A binder for this site on the DUF1488 domain-containing protein from Bradyrhizobium faces a mixed chemical problem. It has to cover a largely nonpolar helical surface, where close fit and exclusion of water matter, while accommodating charged side chains around the edge. The binder here is a nanobody (VHH), with three variable loops, CDR1 to CDR3, on a supporting framework.

Target sequence, possibly one domain of the protein: MALEQACFTSFEYDRMIVRFSMRDGAKVIPCAISTSAMDELEGAGRAASSEREAQFMRLRARVEARAAVKYMAGEFEGVPAGIILRSIDFRKPK

Starting nanobody: QVQLVESGGGLVQAGDSLRLSCAASGLTSSDNIMGWFRQAPGREREFVASIYSASGIKYGTDSVKGRFAISRDNAKNTMYLQMNSLKPEDTAVYYCAALVFYSDGSAKLYWGQGTQVTVSS

In silico complex, binder last:
């Protein structure tokens, strides 16, 4: 069994998040990443709402890796329990 | 080729202790997180504990904290789970996992085959 690749689900403009999913066998792991986290990762300013899926796909490997770290650390939150990524998750911890 | 092999499972009575081991082979990077998950029949897989270094330890539910202790020996590429005061609800297949970070920036998650722990009342 392995954690499967991150799959784009939706952009939620009112909450300024992109939802995606990852799989662990038959279990779907609900995930989200803030648009501010994605903009900070790319460093090119605020992306347009219409570009959010494309932006996610460009960042997918980094988003997937960071979500896997939270998965391995048991850092689940929300209802249903899932993984939420924010700008702080991509900055070096000290 | 990364391989994870669990050992130390078995049948014990409530109140007993067990120590699980996970031997990792084929690791080309010391930059990894190792952890334990468990799955009881009819239930979803549950996070138990993980360790990045001796100080980067995380535990799952409150029922695990204080009873279970994760550790690792980096020289042997072996992780351990000391399970004390075992209860029937701890009965599950215990899986070792490793998230390995590579120099190209990729990360890969590997799983062992699991070891059965059965706690009878």
């Amino acid at each position: 069994m392995a954690l499967e690749q991150a799959c784009f689900t939706s952009f939620e403009y009112d909450r300024m998040i992109v939802r995606f999913s990852m799989r662990d066998g038959a279990k779907v792991i609900p995930c989200a990443i803030s648009t501010s986290a994605m903009d900070e990762l790319e460093g090119a300013g605020r992306a347009a709402s219409s570009e959010r899926e494309a932006q996610f796909m460009r960042l997918r490997a980094r988003v997937e890796a960071r979500a896997a770290v939270k998965y391995m650390a048991g850092e689940f939150e929300g209802v249903p329990a899932g993984i939420i990524l924010r700008s702080i998750d991509f900055r070096k911890p000290k | 080729q990364v391989q994870l092999v669990e050992s130390g499972g078995g049948l014990v009575q409530a109140g007993d202790s067990l120590r699980l081991s996970c031997a990792a082979s084929g690791l080309t990077s010391s930059d990894n997180i190792m952890g334990w998950f468990r799955q009881a029949p009819g239930r979803e897989r549950e996070f138990v504990a993980s360790i990045y270094s001796a100080s980067g330890i995380k535990y799952g539910t409150d029922s695990v904290k204080g009873r279970f202790a994760i550790s690792r020996d980096n020289a042997k590429n072996t992780m351990y789970l000391q399970m004390n005061s075992l209860k029937p609800e701890d009965t599950a297949v215990y899986y070792c996992a490793a998230l390995v970070f590579y120099s190209d920036g990729s990360a890969k998650l590997y799983w062992g085959q699991g070891t059965q722990v059965t706690v009878s009342s």

All structures and binding changes described here are computational predictions, not experimental observations. Residues are numbered sequentially along each chain, without an antibody numbering scheme. Mutations are always in the binder, and each candidate is built on and compared with the running best, initially the starting nanobody.

## Candidate 1

What does Ile33Pro/Ser50Gln/Leu109Glu do to predicted affinity?

Result: Predicted affinity decreases sharply. In the starting design, all three positions meet target Met72: Ile33 and Leu109 lie against it, and Ser50 hydrogen-bonds to its backbone. The mutant cannot be placed reliably, so its contacts are unknown. Putting a charged glutamate beside methionine may be costly, but the mutations cannot be judged separately.

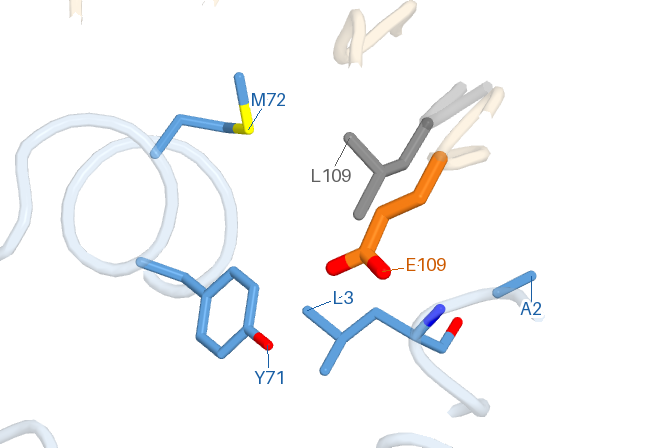
Leu109Glu overlaid on the earlier pose near target Leu3, Tyr71 and Met72, with the old side chain gray, the new one orange and target residues blue. The close-ups each come from a single predicted structure, whose polar contacts are dashed; the text goes by what most predictions agree on, which may be fewer bonds.

## Candidate 2

How does Ile33Ser/Ser50Tyr/Lys58Val compare with the starting design?

Result: It is predicted to bind much more weakly. Ile33 originally touches target Val69 and Met72, while Lys58 meets target Ala73 and forms a salt bridge with Glu75. No dependable complex emerges for the mutant. Chemically, serine offers less nonpolar surface, valine cannot make a salt bridge, and tyrosine may crowd the space where Ser50 reaches the target backbone.

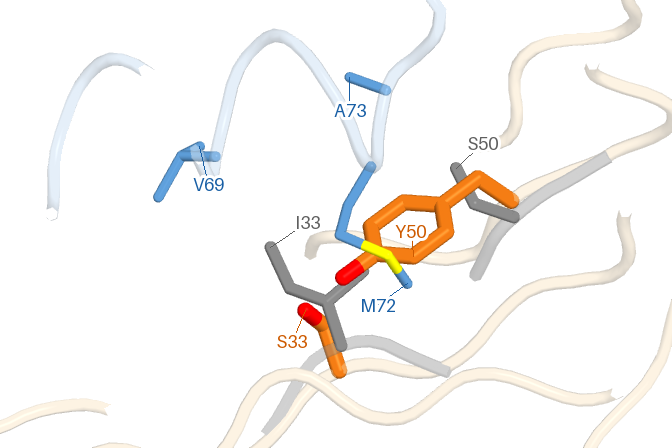
Ser50Tyr and Ile33Ser overlaid on the earlier pose, with target Val69, Met72 and Ala73.

## Candidate 3

What follows from Gly35Val/Phe101Tyr/Leu109Gln?

Result: The candidate underperforms in silico. Before mutation, Gly35 grazes target Met72, Leu109 rests against it, and Phe101 contacts target Val69. The new arrangement is uncertain, but both CDR3 mutations add polarity opposite nonpolar partners, and valine needs room that glycine does not.

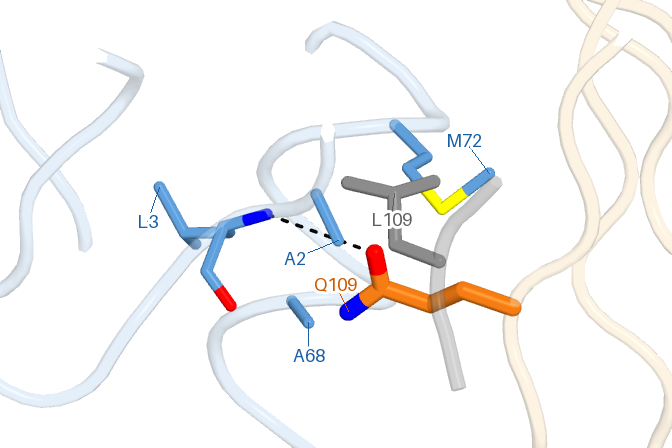
Leu109Gln with target Ala2, Leu3, Ala68 and Met72.

## Candidate 4

How does the CDR1 combination Ile33Phe/Met34Tyr/Gly35Leu fare?

Result: Predicted affinity decreases. Of the original residues, only Ile33 makes substantial contact; Met34 and Gly35 just brush target Met72. Enlarging three consecutive side chains could disturb the nanobody's own packing or its fit to the helix, though there is no trustworthy model of the complex to show either.

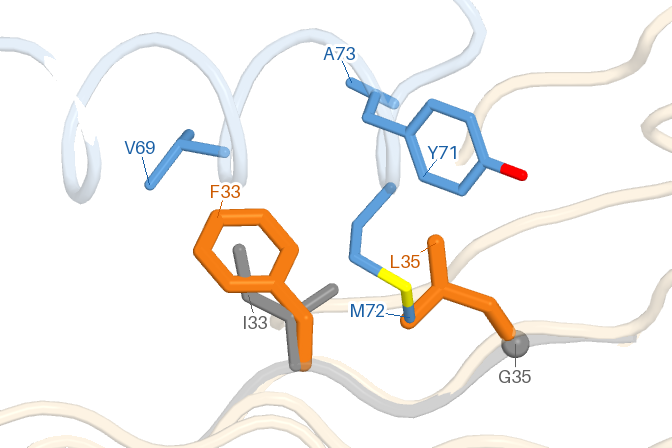
Ile33Phe and Gly35Leu overlaid on the earlier pose, with target Val69, Tyr71, Met72 and Ala73.

## Candidate 5

What happens with Ala98Thr/Leu99Tyr/Ala107Leu in CDR3?

Result: This candidate underperforms by a wide margin in silico. Leu99 normally fits against target Ala68, Val69 and Met72, Ala107 meets target Ala65, and Ala98 makes little contact. Larger replacements might hold the loop away from the helix, although the mutant's position is unresolved.

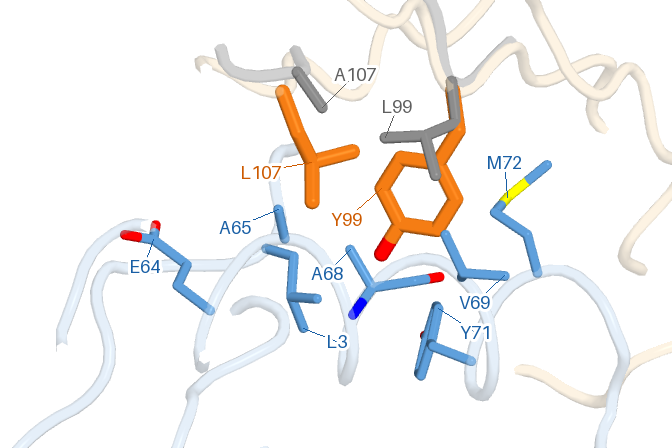
Leu99Tyr and Ala107Leu overlaid on the earlier pose, with target Ala65, Ala68, Val69 and Met72.

## Candidate 6

How does Phe101Ile/Asp104Glu/Gly105Asp in CDR3 compare?

Result: Predicted affinity increases greatly, and this becomes the running best. Ile101 keeps the contact that phenylalanine made with target Val69. Positions 104 and 105 previously had no stable partners. Now Glu104 lies against target Arg62 and forms a salt bridge with it, while Asp105 touches target Ala61 and Arg62. Glutamate's extra methylene plausibly brings its charge within reach of the arginine, although the gain belongs to the three mutations together.

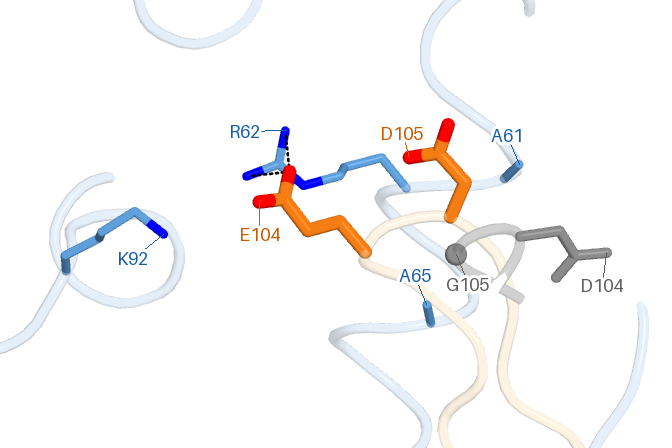
Gly105Asp and Asp104Glu near target Ala61, Arg62 and Ala65, with the old binder overlaid on the new pose.

## Candidate 7

What is the effect of Ile33Met/Ser50Leu/Ala98Met?

Result: The nanobody is predicted to bind far more weakly. All three positions lie near target Met72, and leucine lacks the hydroxyl that lets Ser50 hydrogen-bond to a backbone. Losing that bond is one possible cause, but the mutant has no reliable placement against which to check it.

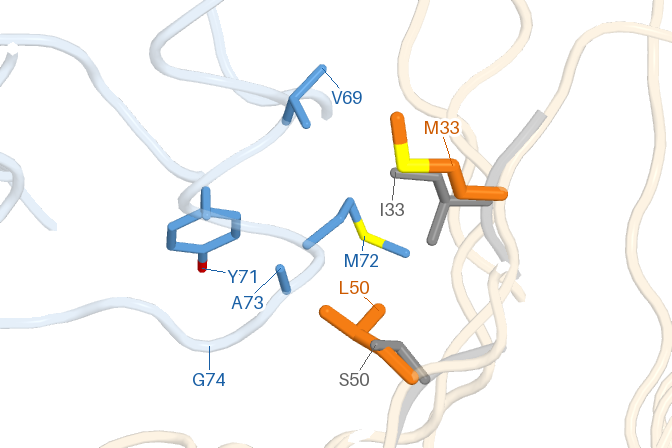
Ile33Met and Ser50Leu overlaid on the earlier pose, with target Val69, Met72 and Ala73.

## Candidate 8

Where does Ser29His/Ala54Ile stand against the running best?

Result: It outperforms in silico, and both mutations are carried forward. Neither position 29 in CDR1 nor position 54 in CDR2 touches the target consistently, before or after mutation. The contacts do not explain this gain.

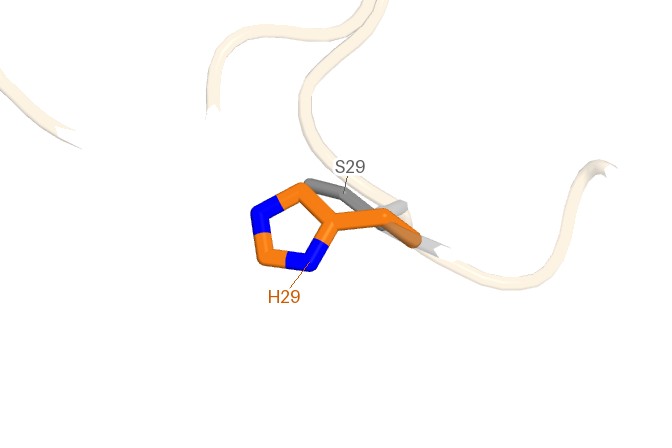
Ser29His, with no target residue near enough to be drawn.

## Candidate 9

What does Leu99Ile/Ser106Thr/Leu109Tyr change?

Result: Predicted affinity decreases. Ile99 retains leucine's partners, and Thr106, like serine, only skims target Ala65. Leu109 in the running best contacts target Leu3, Tyr71 and Met72; tyrosine exchanges Tyr71 for Ala2. Elsewhere, the hydrogen bond from binder Ser50 moves from the backbone of target Met72 to that of Ala73, binder Ile33 loses Met72, and binder Lys58 loses its salt bridge to target Glu75. Together these suggest a shift across the interface.

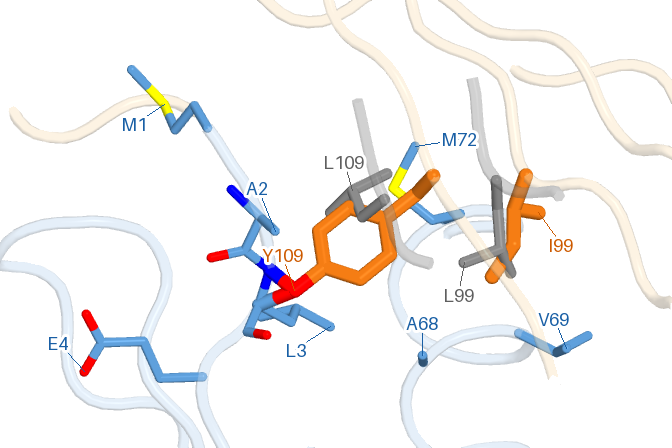
Leu109Tyr and Leu99Ile with target Ala2, Leu3, Ala68, Val69 and Met72.

## Candidate 10

How does Ile33Tyr/Leu99Asn perform?

Result: It underperforms severely in silico. Ile33 and Leu99 both contact target Val69 and Met72, and the mutant's contacts cannot be assigned with confidence. Asparagine's polar amide seems poorly suited to this nonpolar patch, but the pair does not reveal what either mutation does alone.

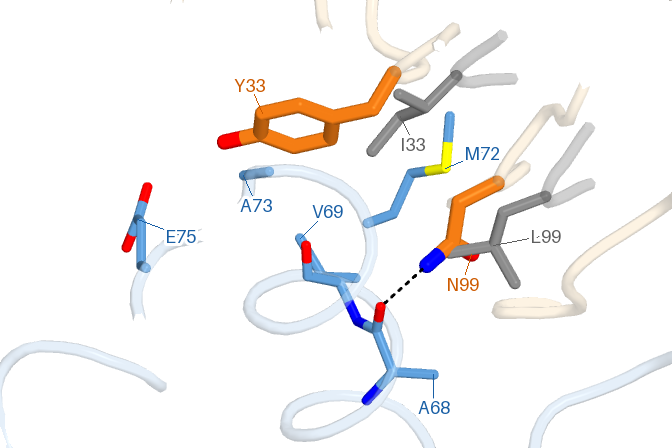
Leu99Asn and Ile33Tyr with target Ala68, Val69, Met72 and Ala73.

## Candidate 11

What comes of Ala97Pro/Leu99Gly/Asp105Asn?

Result: The candidate is predicted to bind more weakly. Pro97 preserves alanine's contact with target Met72, but Gly99 hardly reaches that residue and gives up target Ala68 and Val69. Asn105 gains a hydrogen bond to target Arg62 while losing Ala61. Binder Ser50 again switches to target Ala73, and binder Lys58 loses its salt bridge. The space vacated by leucine is a likely contributor.

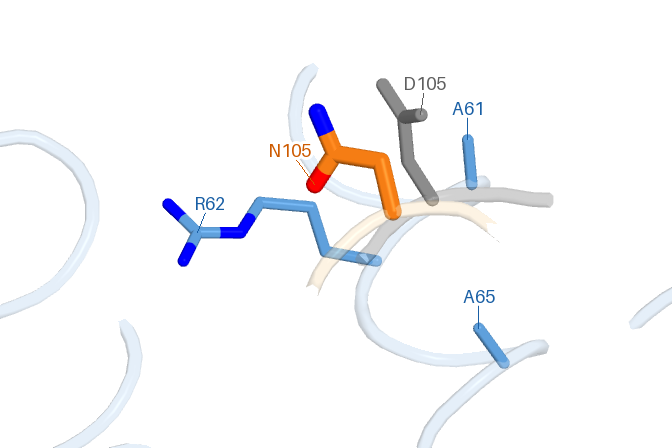
Asp105Asn with target Ala61, Arg62 and Ala65.

## Candidate 12

How does predicted affinity respond to Lys58Gly/Ile101Phe/Asp105Gln?

Result: It decreases steeply. The mutations remove the lysine paired with target Glu75, restore phenylalanine at the position facing target Val69, and neutralize a charge beside target Arg62. Weaker electrostatic attraction is a reasonable guess, but the modelled complex is too uncertain to confirm it.

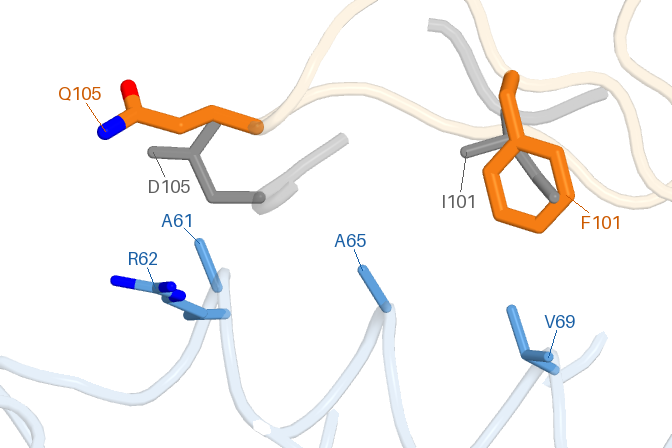
Asp105Gln and Ile101Phe overlaid on the earlier pose, with target Ala61, Arg62, Ala65 and Val69.

## Candidate 13

What happens with Asp31Asn/Ile33Tyr/Ile57Lys?

Result: This nanobody is predicted to bind more tightly and becomes the running best. Tyr33 keeps isoleucine's partners, target Val69 and Met72, while positions 31 and 57 remain without stable contacts. Binder Tyr59 gains contact with target Ala73, and binder Lys58 loses its salt bridge to target Glu75. The ring at position 33 may cover the helix better, though its contribution is not isolated. Its acceptance here points toward Leu99Asn as the liability in candidate 10.

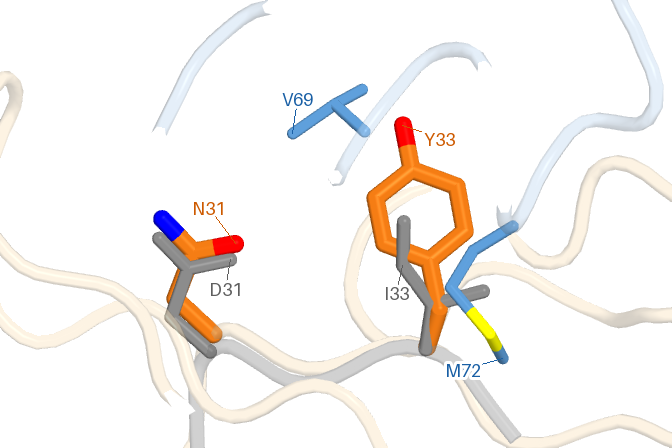
Ile33Tyr and Asp31Asn with target Val69 and Met72.

## Candidate 14

How does Tyr33Asn/Met34Val/Asp105Gln compare?

Result: It underperforms the running best in silico. Asn33 still touches target Met72 but loses Val69. Val34 remains marginal to the interface, and Gln105 retains target Ala61 and Arg62 without aspartate's charge. Reduced nonpolar coverage, weaker attraction to the arginine, or both could be responsible.

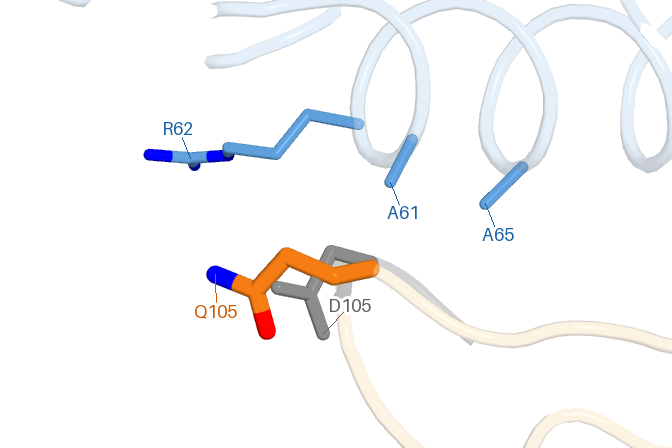
Asp105Gln with target Ala61, Arg62 and Ala65.

## Candidate 15

What is the effect of Met34Leu/Glu104Asp/Asp105Gly?

Result: Predicted affinity decreases. Leu34, like methionine, only grazes target Met72. Returning positions 104 and 105 to their starting residues removes the salt bridge to target Arg62 and the packing against Ala61 and Arg62. Because Ile101 stays, this supports a role for the acidic pair in candidate 6, with Met34Leu as a remaining complication.

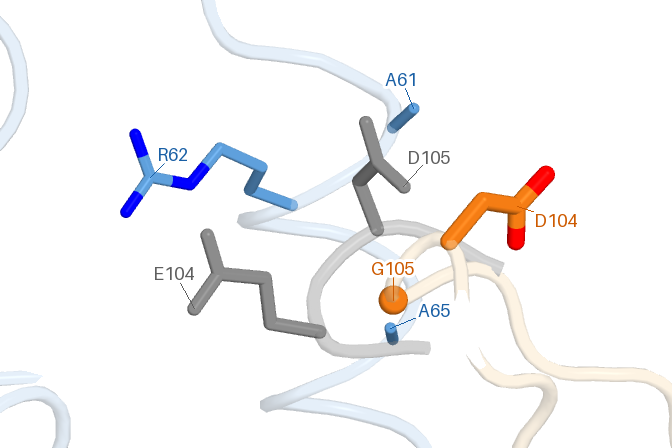
Asp105Gly and Glu104Asp with target Ala61, Arg62 and Ala65.

## Candidate 16

How does Ser50Asn/Tyr59His/Leu99Tyr fare?

Result: It is predicted to bind much more weakly. In the running best, Ser50 bonds to the backbone of target Met72, Tyr59 touches target Ala73, and Leu99 covers the adjacent helix surface. No credible binding arrangement is found for the mutant. Leu99Tyr also appears in candidate 5, which suggests a poor fit without isolating it.

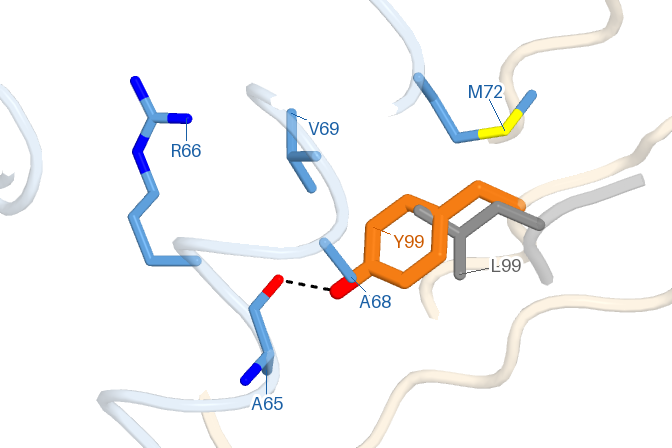
Leu99Tyr with target Ala65, Ala68, Val69 and Met72.

## Candidate 17

What does Tyr33Phe/Leu99Ile do?

Result: Predicted affinity decreases sharply. Phe33 keeps target Val69 and Met72 and adds Ala73, while Ile99 keeps target Ala68 and Met72 but loses Val69. Removing a hydroxyl and moving a methyl branch are modest changes, and the contacts hardly explain so large a loss. Taken with candidate 9, the result suggests that shape matters at position 99 as well as hydrophobicity.

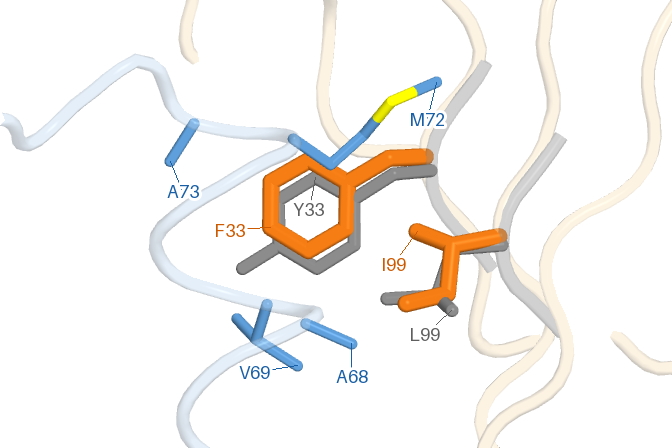
Leu99Ile and Tyr33Phe with target Ala68, Val69, Met72 and Ala73.

## Candidate 18

Where does His29Phe/Ser55Asp/Ala107Val stand?

Result: Predicted affinity is essentially unchanged, and the mutations are not kept. Positions 29 and 55 have no lasting target contact in either version. Val107 meets target Ala65 just as alanine does, so a slightly larger nonpolar side chain appears to be tolerated there.

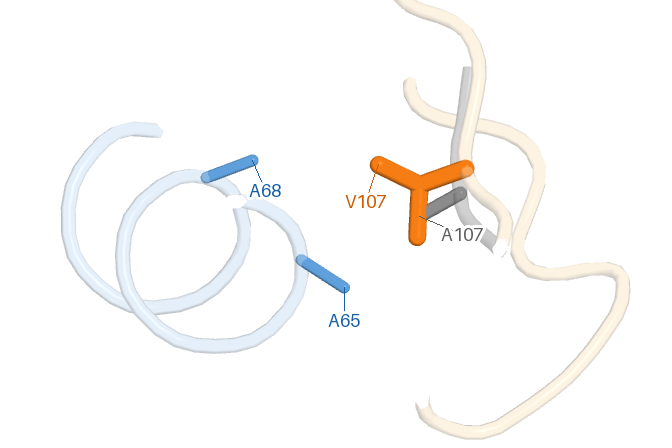
Ala107Val with target Ala65 and Ala68.

## The overall best

Candidate 13 is the best design and is predicted to bind far more tightly than the starting nanobody. It carries Ser29His/Asp31Asn/Ile33Tyr/Ala54Ile/Ile57Lys/Phe101Ile/Asp104Glu/Gly105Asp, accumulated from candidates 6, 8 and 13, and its interface is modelled with confidence.

Final sequence: QVQLVESGGGLVQAGDSLRLSCAASGLTHSNNYMGWFRQAPGREREFVASIYSISGKKYGTDSVKGRFAISRDNAKNTMYLQMNSLKPEDTAVYYCAALVIYSEDSAKLYWGQGTQVTVSS

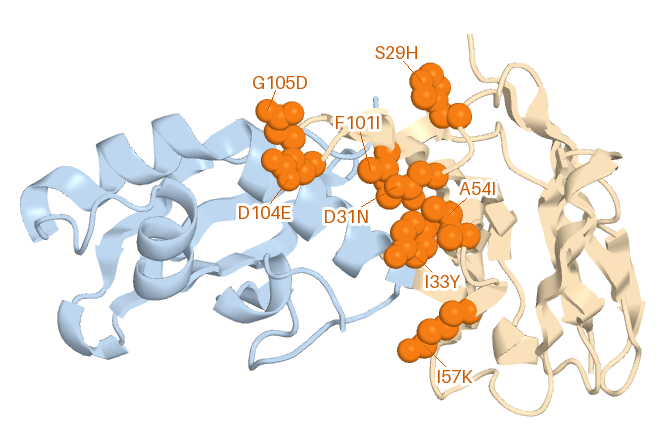
The whole final complex, with the target pale blue, the binder pale orange and side chains that differ from the start as orange spheres.

## What this target wants from a binder

The predictions favor a closely fitted nonpolar surface around target Met72 and its helical neighbors. Binder Tyr33, Ala97, Leu99 and Leu109 supply it together with framework Phe37 and Phe47, while the small, polar Ser50 hydrogen-bonds to the target backbone. Binder Tyr59 extends the coverage to target Ala73, and alanine or valine at position 107 suits target Ala65.

At the edges, the predictions favor complementary charge with enough reach: binder Glu104 and Asp105 beside target Arg62, with framework Arg45 paired with target Asp24. The salt bridge from binder Lys58 to target Glu75 appears dispensable.

They disfavor replacing Ser50 with larger residues, exchanging Leu99 even for its isomer, putting polar or charged groups at position 109, and enlarging Gly35. Each of these changes comes with other mutations, so the warnings rest on recurring patterns. The favored design preserves the fit around target Met72 and adds contacts at the rim.